# Nanobody variants against a Bacteroidales thioredoxin

Target thioredoxin: MPVIHLSEKEFSEKVVNIETISSQWKYKGDKPALIDFFATWCGPCKALSPILEELAEEYKDRIYIYKIDVDKEEKLSEIFGIRTVPTLLFSPLKGDPYMTSGVIPKHELKKKIEEILLK

Starting nanobody (VHH): QVQLQESGGGLVQPGGSLRLSCAASGFPISLSGMSWVRQAPGKGLEVVSDIYALGDETYYADSVRGRFTISRDNAKNTLYLQMNSLKPEDTAVYYCAKISGIKDPLDFAYRGPGTQVTVSS

Folding the sequences together gives this model.
């Protein structure tokens, strides 16, 4: 499964409905998702991008990997209060999501995928 | 109608402690990045601490790291700032804010009216 860019509408369809979002995370997907909030002017985001492509292939059929351009999807950035890029959102099939910012090494990212999304 | 209301400020001696509270309404505090910002007399706004959406990841300004602790109680929809080992340079109006911007770290969708903290002997 390739890395897929999401619009606000696609986020509401595939992840959570932002019009009805509440304190309870009601994830809509059939596989866990890793979501990268990025910007085209962001150097660390450019460094992260090939890592996400590698992970999309490595975790093929087990997770979705999405990207969201924060300049194009400003409402999503506002709703979640995203201050910096890259910011990663981990949305498991069940249970609480997790959000972290900054660049982390591939091995730490894989550890979070295993612990949060695949556990 | 998002509303944020700070409380818990006051006059305290150097080395003392205060706990600030921020009651939030109109949105679930757990789903948004939140911030404490402060404005010292005659100065601009300064980010003190952030807590990120959907978890407990936090950031602190170097000037407060190790002395201040941000937290939230999702059931009460309340953000906290525990301030220990207070110094005169911590004197400021402290604001609770909902983070909304990437390009300007001081761009907040909503900010409360603030609470005064004064640290003096």
């Amino acid at each position: 499964m390739p890395v897929i860019h999401l619009s606000e509408k696609e986020f509401s369809e595939k992840v959570v409905n932002i019009e009805t979002i509440s304190s309870q995370w009601k994830y809509k997907g059939d596989k866990p998702a890793l979501i990268d909030f990025f910007a085209t002017w962001c150097g660390p985001c450019k460094a992260l991008s090939p890592i996400l492509e590698e992970l999309a292939e490595e975790y093929k059929d087990r997770i979705y990997i999405y990207k969201i351009d924060v300049d194009k999807e400003e409402k999503l950035s506002e709703i979640f209060g995203i201050r910096t890029v890259p910011t990663l959102l981990f949305s498991p099939l069940k249970g609480d999501p997790y959000m972290t910012s900054g660049v982390i090494p591939k091995h730490e990212l894989k550890k979070k995928i295993e612990e949060i999304l695949l556990k | 109608q998002v509303q944020l209301q700070e409380s818990g400020g006051g006059l305290v001696q150097p080395g003392g402690s205060l706990r600030l509270s921020c009651a939030a309404s109109g949105f679930p505090i757990s789903l948004s990045g939140m911030s404490w910002v402060r404005q010292a007399p005659g100065k601009g706004l300064e980010v003190v601490s952030d807590i990120y959406a959907l978890g407990d990841e936090t950031y602190y300004a170097d000037s407060v790291r190790g002395r201040f602790t941000i937290s939230r109680d999702n059931a009460k929809n309340t953000l906290y700032l525990q301030m220990n080992s207070l110094k005169p340079e911590d004197t400021a109006v402290y604001y609770c804010a909902k983070i909304s911007g990437i390009k300007d770290p001081l761009d907040f969708a909503y900010r409360g009216p603030g609470t005064q903290v004064t640290v003096s002997s």

The site spans a helical stretch of the target from E74 to F80, the loop from G81 to V85, and the strand from Y98 to S101, with I21, S22, W25, W41, V70 and P97 nearby. In the starting binder, CDR1 meets target I21, S22 and F80, CDR2 lies against target F80 and the strand, and CDR3 covers target R83 and reaches target W41. Residues are numbered sequentially along each chain, not by an antibody scheme. All structures and outcomes here are computed predictions, and none comes from an assay.

Variant 1. With I99P, the binder is predicted to grip the target better than the starting design. In CDR3, proline rests against target G81 and R83 just as isoleucine does. Elsewhere, binder V47 gains contact with target R83 and binder A53 with target M99, while binder Y52 loses its hydrogen bond to target S101. Since the partners of position 99 are unchanged, the benefit may come from the ring restraining the loop. I99P is carried forward in the incumbent, the best design so far.

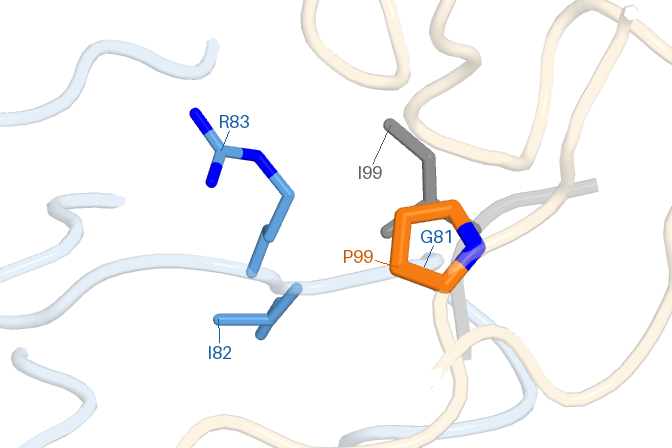
I99P beside target G81, I82 and R83, with the old side chain gray, the new one orange and target residues blue. Here and below, any dashes link polar atoms that lie close in one sampled model; some don't hold up in repeat predictions, and the text doesn't count them.

Variant 2. E57I vs the incumbent -> predicted binding far worse. In the incumbent, this CDR2 glutamate hydrogen-bonds to target Y98 and lies against target T100. The variant cannot be placed reliably on the target. Isoleucine has no side-chain group for hydrogen bonding, which suggests that this part of the strand needs a polar partner.

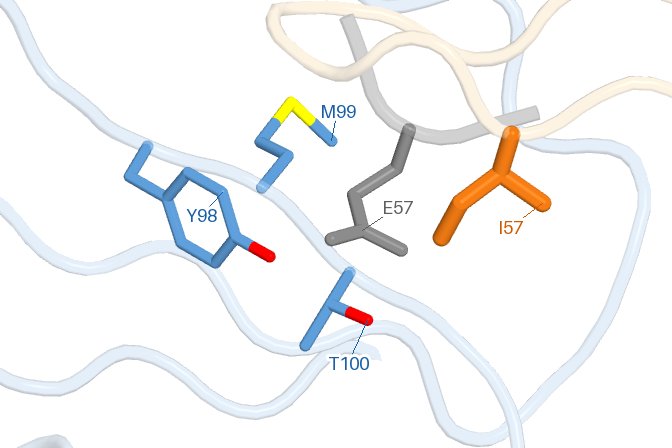
E57I with target Y98, M99 and T100.

Variant 3. According to the prediction, the L54A variant binds far worse than the incumbent. The CDR2 leucine sits in a hydrophobic patch formed by target W25, F80, P97 and M99, whereas alanine reaches only target M99 and T100. The pose also shifts, with binder L31 leaving target I21 and S22 for P97 and M99. A methyl group is probably too small to anchor CDR2 in the patch.

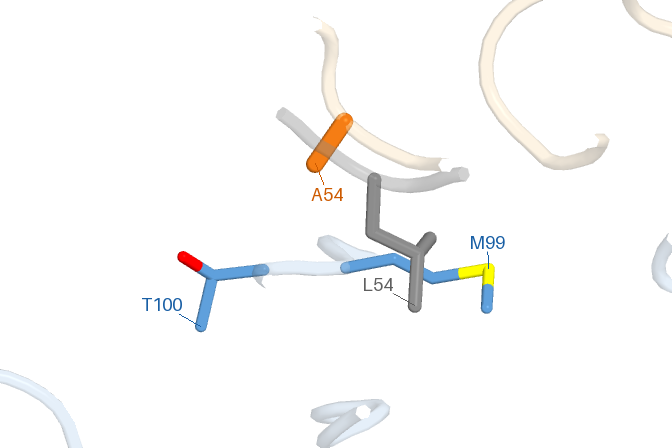
L54A near target M99 and T100, with the old binder laid onto the new pose.

Variant 4. With K98N, the modelled grip on the target is far weaker than the incumbent's. The CDR3 lysine donates a hydrogen bond to the backbone of target E78, near the end of the helix. With asparagine, no dependable binding arrangement emerges. The shorter, neutral side chain likely cannot reach the same carbonyl.

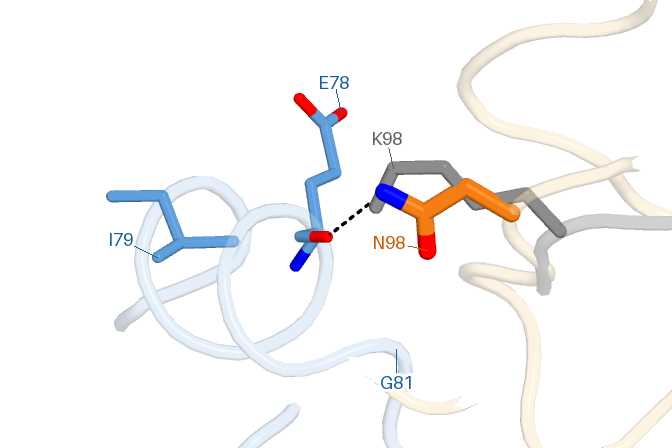
K98N with target E78, I79 and G81.

Variant 5. L54V vs the incumbent -> computed binding far worse. Valine keeps the position hydrophobic, but the model is unsure where this variant sits. Taken with L54A, this suggests that the patch of target W25, F80, P97 and M99 needs leucine's reach as well as its nonpolar character.

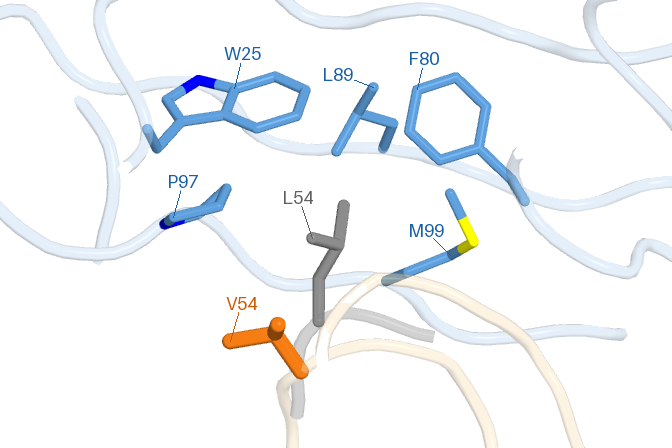
L54V laid onto the earlier design's pose, among target W25, F80, L89, P97 and M99.

Variant 6. The S32M variant is predicted to bind far worse than the incumbent. The CDR1 serine only grazes target I79, F80 and G81, and the methionine variant has no trustworthy placement. Light contact need not mean spare room: a long side chain here may crowd the end of the target helix.

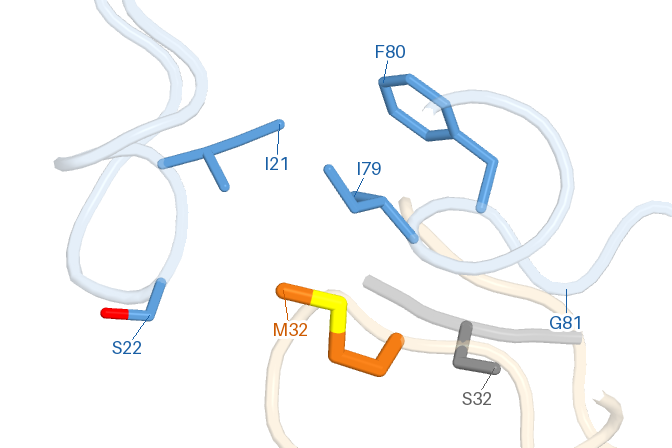
S32M with target I21, S22, I79, F80 and G81.

Variant 7. With G33K, the binder is expected to hold the target far less well than the incumbent does. The CDR1 glycine makes a main-chain hydrogen bond with the backbone of target F80. The lysine variant settles into no convincing complex, plausibly because such a close approach of two backbones leaves no space for a long, charged side chain.

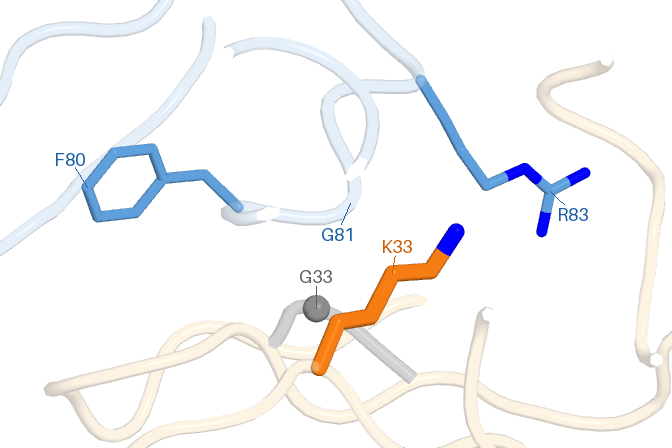
G33K with target F80, G81 and R83.

Variant 8. I102P vs the incumbent -> predicted binding far better. The CDR3 isoleucine touches target W41, V70 and the run from I82 to V85. Proline keeps target W41, V70, T84 and V85, and binder S100 gains a backbone-to-backbone hydrogen bond with target E78. The ring may hold CDR3 in a favorable shape while still covering this largely nonpolar surface. The incumbent is now I99P+I102P.

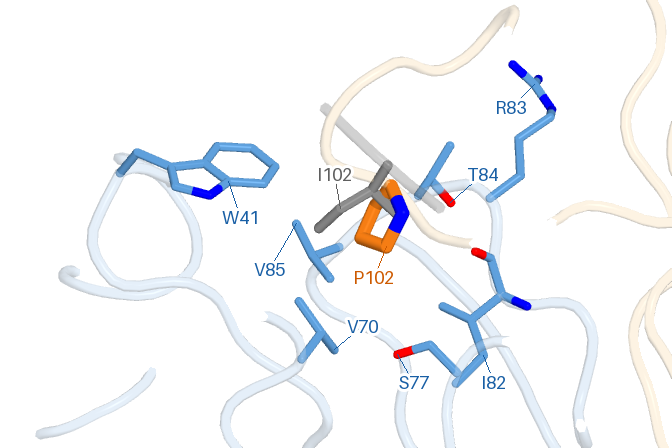
I102P with target W41, V70, S77 and I82 through V85.

Variant 9. According to the prediction, the G101Q variant binds about as well as the incumbent. The CDR3 glycine lightly brushes target S77, I82 and R83, while glutamine hydrogen-bonds to the backbone of target V70. Binder S100 adds contacts with target S77 and E78, but binder A109 loses touch with target E78. The new polar bonds may only repay the cost of displacing water. Glycine stays.

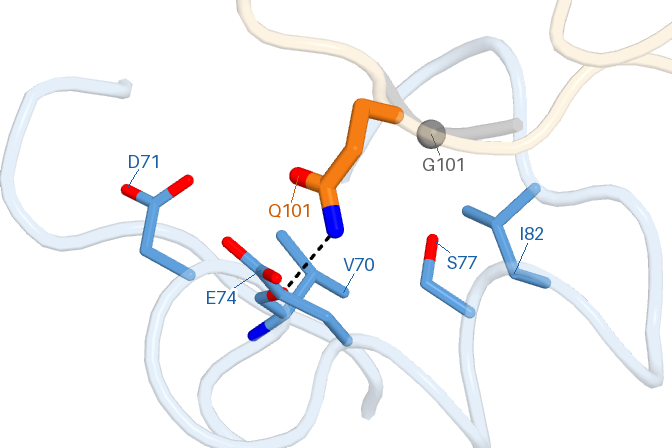
G101Q with target V70, D71, E74, S77 and I82.

Variant 10. With L31V, the computed grip is about the same as the incumbent's. In CDR1, leucine lies against target I21 and S22, and valine against target I21 and F80. The exchange appears even, so this position seems to tolerate a shorter hydrophobic residue. The incumbent keeps leucine.

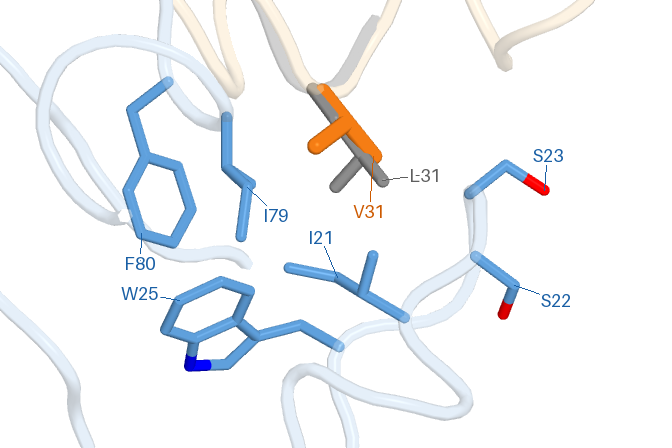
L31V with target I21, S22, S23, W25, I79 and F80.

Variant 11. D50Q vs the incumbent -> modelled binding worse. The CDR2 aspartate forms a salt bridge with target R83. Glutamine still touches that arginine and hydrogen-bonds to it, but a neutral amide probably cannot replace the charge pairing. Backbone bonding in CDR3 changes too, as binder G101 gains target I82 and binder S100 loses target E78.

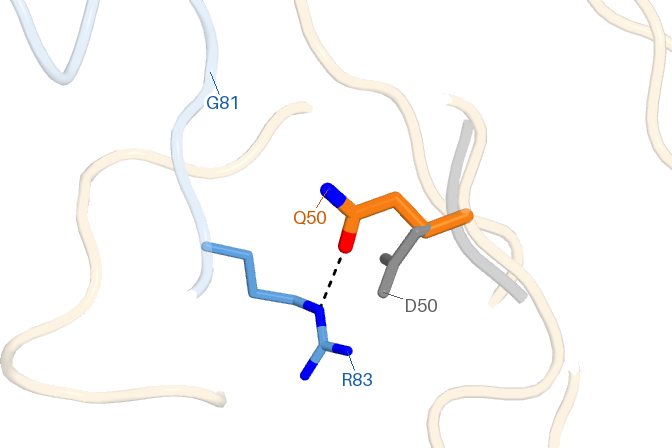
D50Q with target G81 and R83.

Variant 12. The Y52I variant is predicted to bind far better than the incumbent. The CDR2 tyrosine rests on target T100 and S101, and isoleucine on target M99 and T100. Binder L54 gains a backbone-to-backbone hydrogen bond with target M99. Binder E57 trades its bond to target Y98 for bonds to the side chain and backbone of target S101, and binder V47 leaves target R83. The smaller hydrophobic residue seems to let CDR2 settle along the strand. The incumbent becomes Y52I+I99P+I102P.

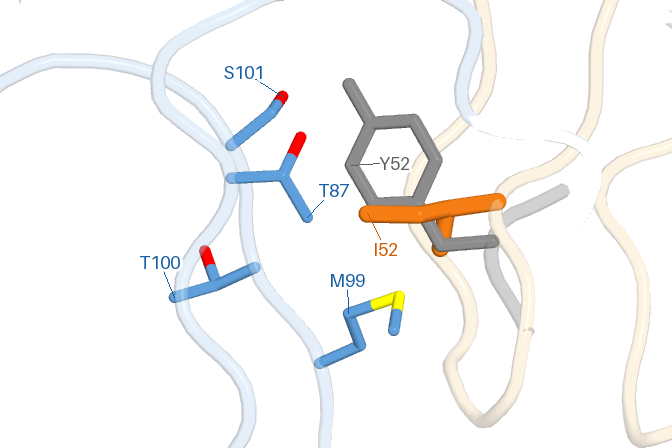
Y52I with target T87, M99, T100 and S101.

Variant 13. With P102L, the binder is predicted to grip the target worse than the incumbent. Leucine keeps target W41, V70 and V85, but exchanges target I82 and T84 for R83. The backbone bond from binder S100 to target E78 disappears. That bond is also absent with isoleucine at 102, supporting the idea that proline acts through loop shape.

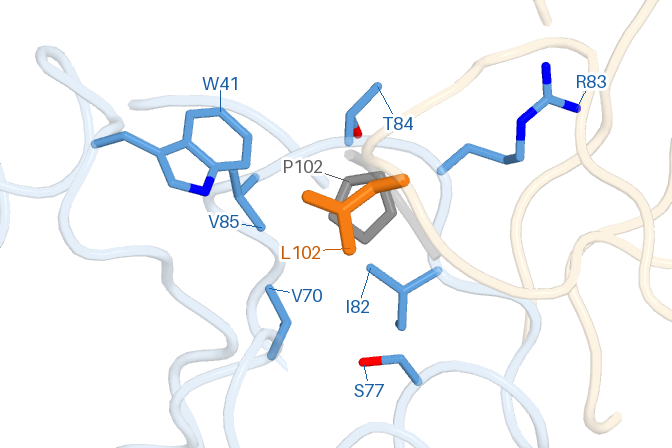
P102L with target W41, V70, S77 and I82 through V85.

Variant 14. I52N vs the incumbent -> computed binding worse. Asparagine hydrogen-bonds to the backbone of target M99 but gives up isoleucine's packing against target M99 and T100. Binder CDR1 also loses contacts with target S22, S23 and W25. Alongside the tyrosine result, this points to a preference for moderate nonpolar bulk at 52.

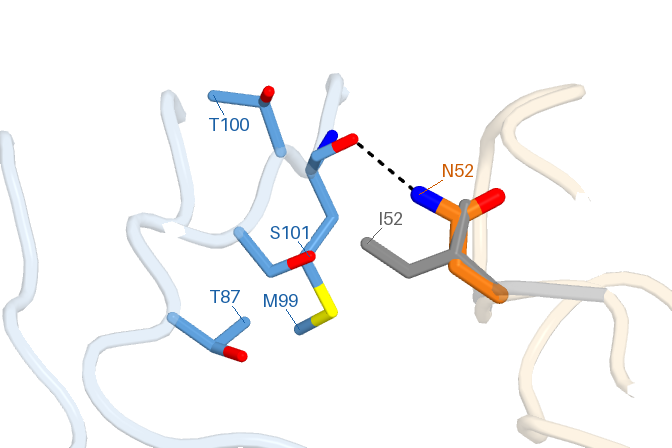
I52N with target T87, M99, T100 and S101.

Variant 15. According to the prediction, the P99W variant binds far worse than the incumbent. Tryptophan meets target G81 and R83, as proline does. However, binder D50 no longer packs against target R83, binder K98 loses its bond to the backbone of target I79, and binder L31 leaves target S22. The large indole may displace its neighbors, and proline's restraint on the loop is gone.

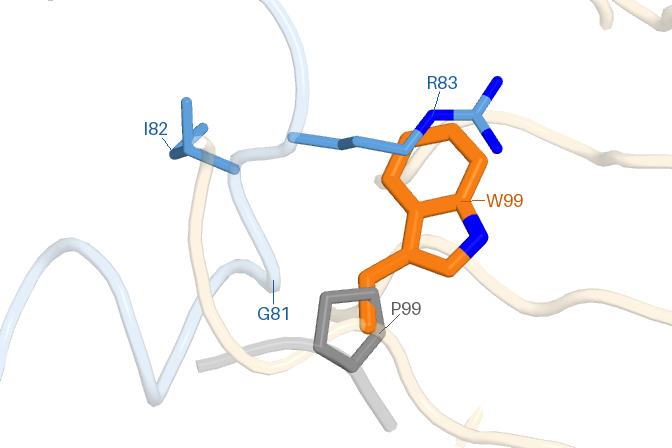
P99W with target G81, I82 and R83.

Variant 16. With S32R, the expected grip is far weaker than the incumbent's. Where serine makes only glancing contact, arginine lies against target I79 and hydrogen-bonds to its backbone. Binder K98 loses its own bond to that backbone, binder L31 loses target S22, and binder P102 loses target V85. As with methionine, a long side chain here appears to disturb more than it adds.

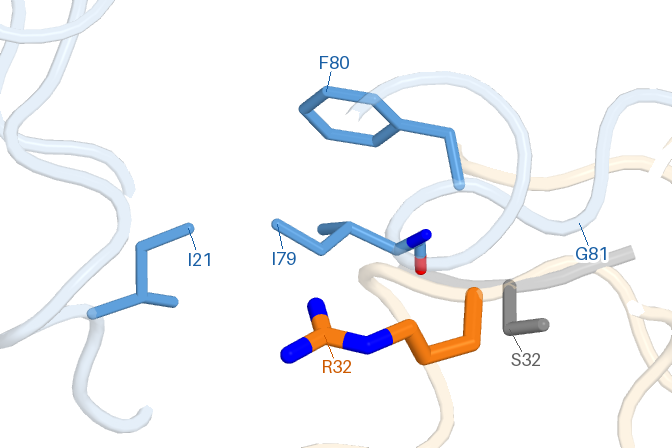
S32R with target I21, I79, F80 and G81.

The best design overall is variant 12, Y52I+I99P+I102P. It is predicted to bind far better than the start, and its interface is modelled with confidence.

Final nanobody: QVQLQESGGGLVQPGGSLRLSCAASGFPISLSGMSWVRQAPGKGLEVVSDIIALGDETYYADSVRGRFTISRDNAKNTLYLQMNSLKPEDTAVYYCAKPSGPKDPLDFAYRGPGTQVTVSS

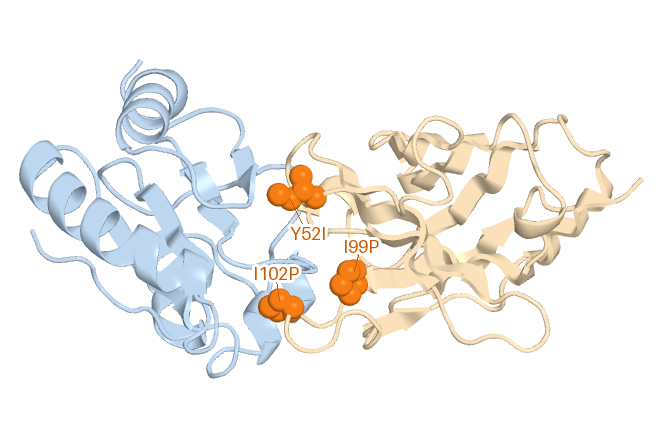
The whole final complex, with the target pale blue, the binder pale orange and the side chains of Y52I+I99P+I102P as orange spheres.

The predictions favor a binder that surrounds target R83, with a negative charge at binder position 50, hydrogen bonds from binder S35 and the P105 backbone, and packing from binder P99 and F108. In CDR3 they favor proline at both 99 and 102, the latter facing target W41, V70 and V85, and a long hydrogen-bond donor, lysine, at 98 for the backbone of target E78 and I79. In CDR2 they favor a medium aliphatic residue at 52 against target M99 and T100, leucine at 54 for target F80, P97 and M99, and a hydrogen-bonding glutamate at 57 for target T100 and S101.

Binder positions 31 and 101 each tolerate the one mutation tried. The predictions argue against long side chains at 32 and 33, shorter ones at 54 and 98, tryptophan at 99, a neutral amide at 50 or 52, and a purely hydrophobic residue at 57. A new hydrogen bond alone does not ensure better predicted binding, especially when neighboring contacts are lost in exchange.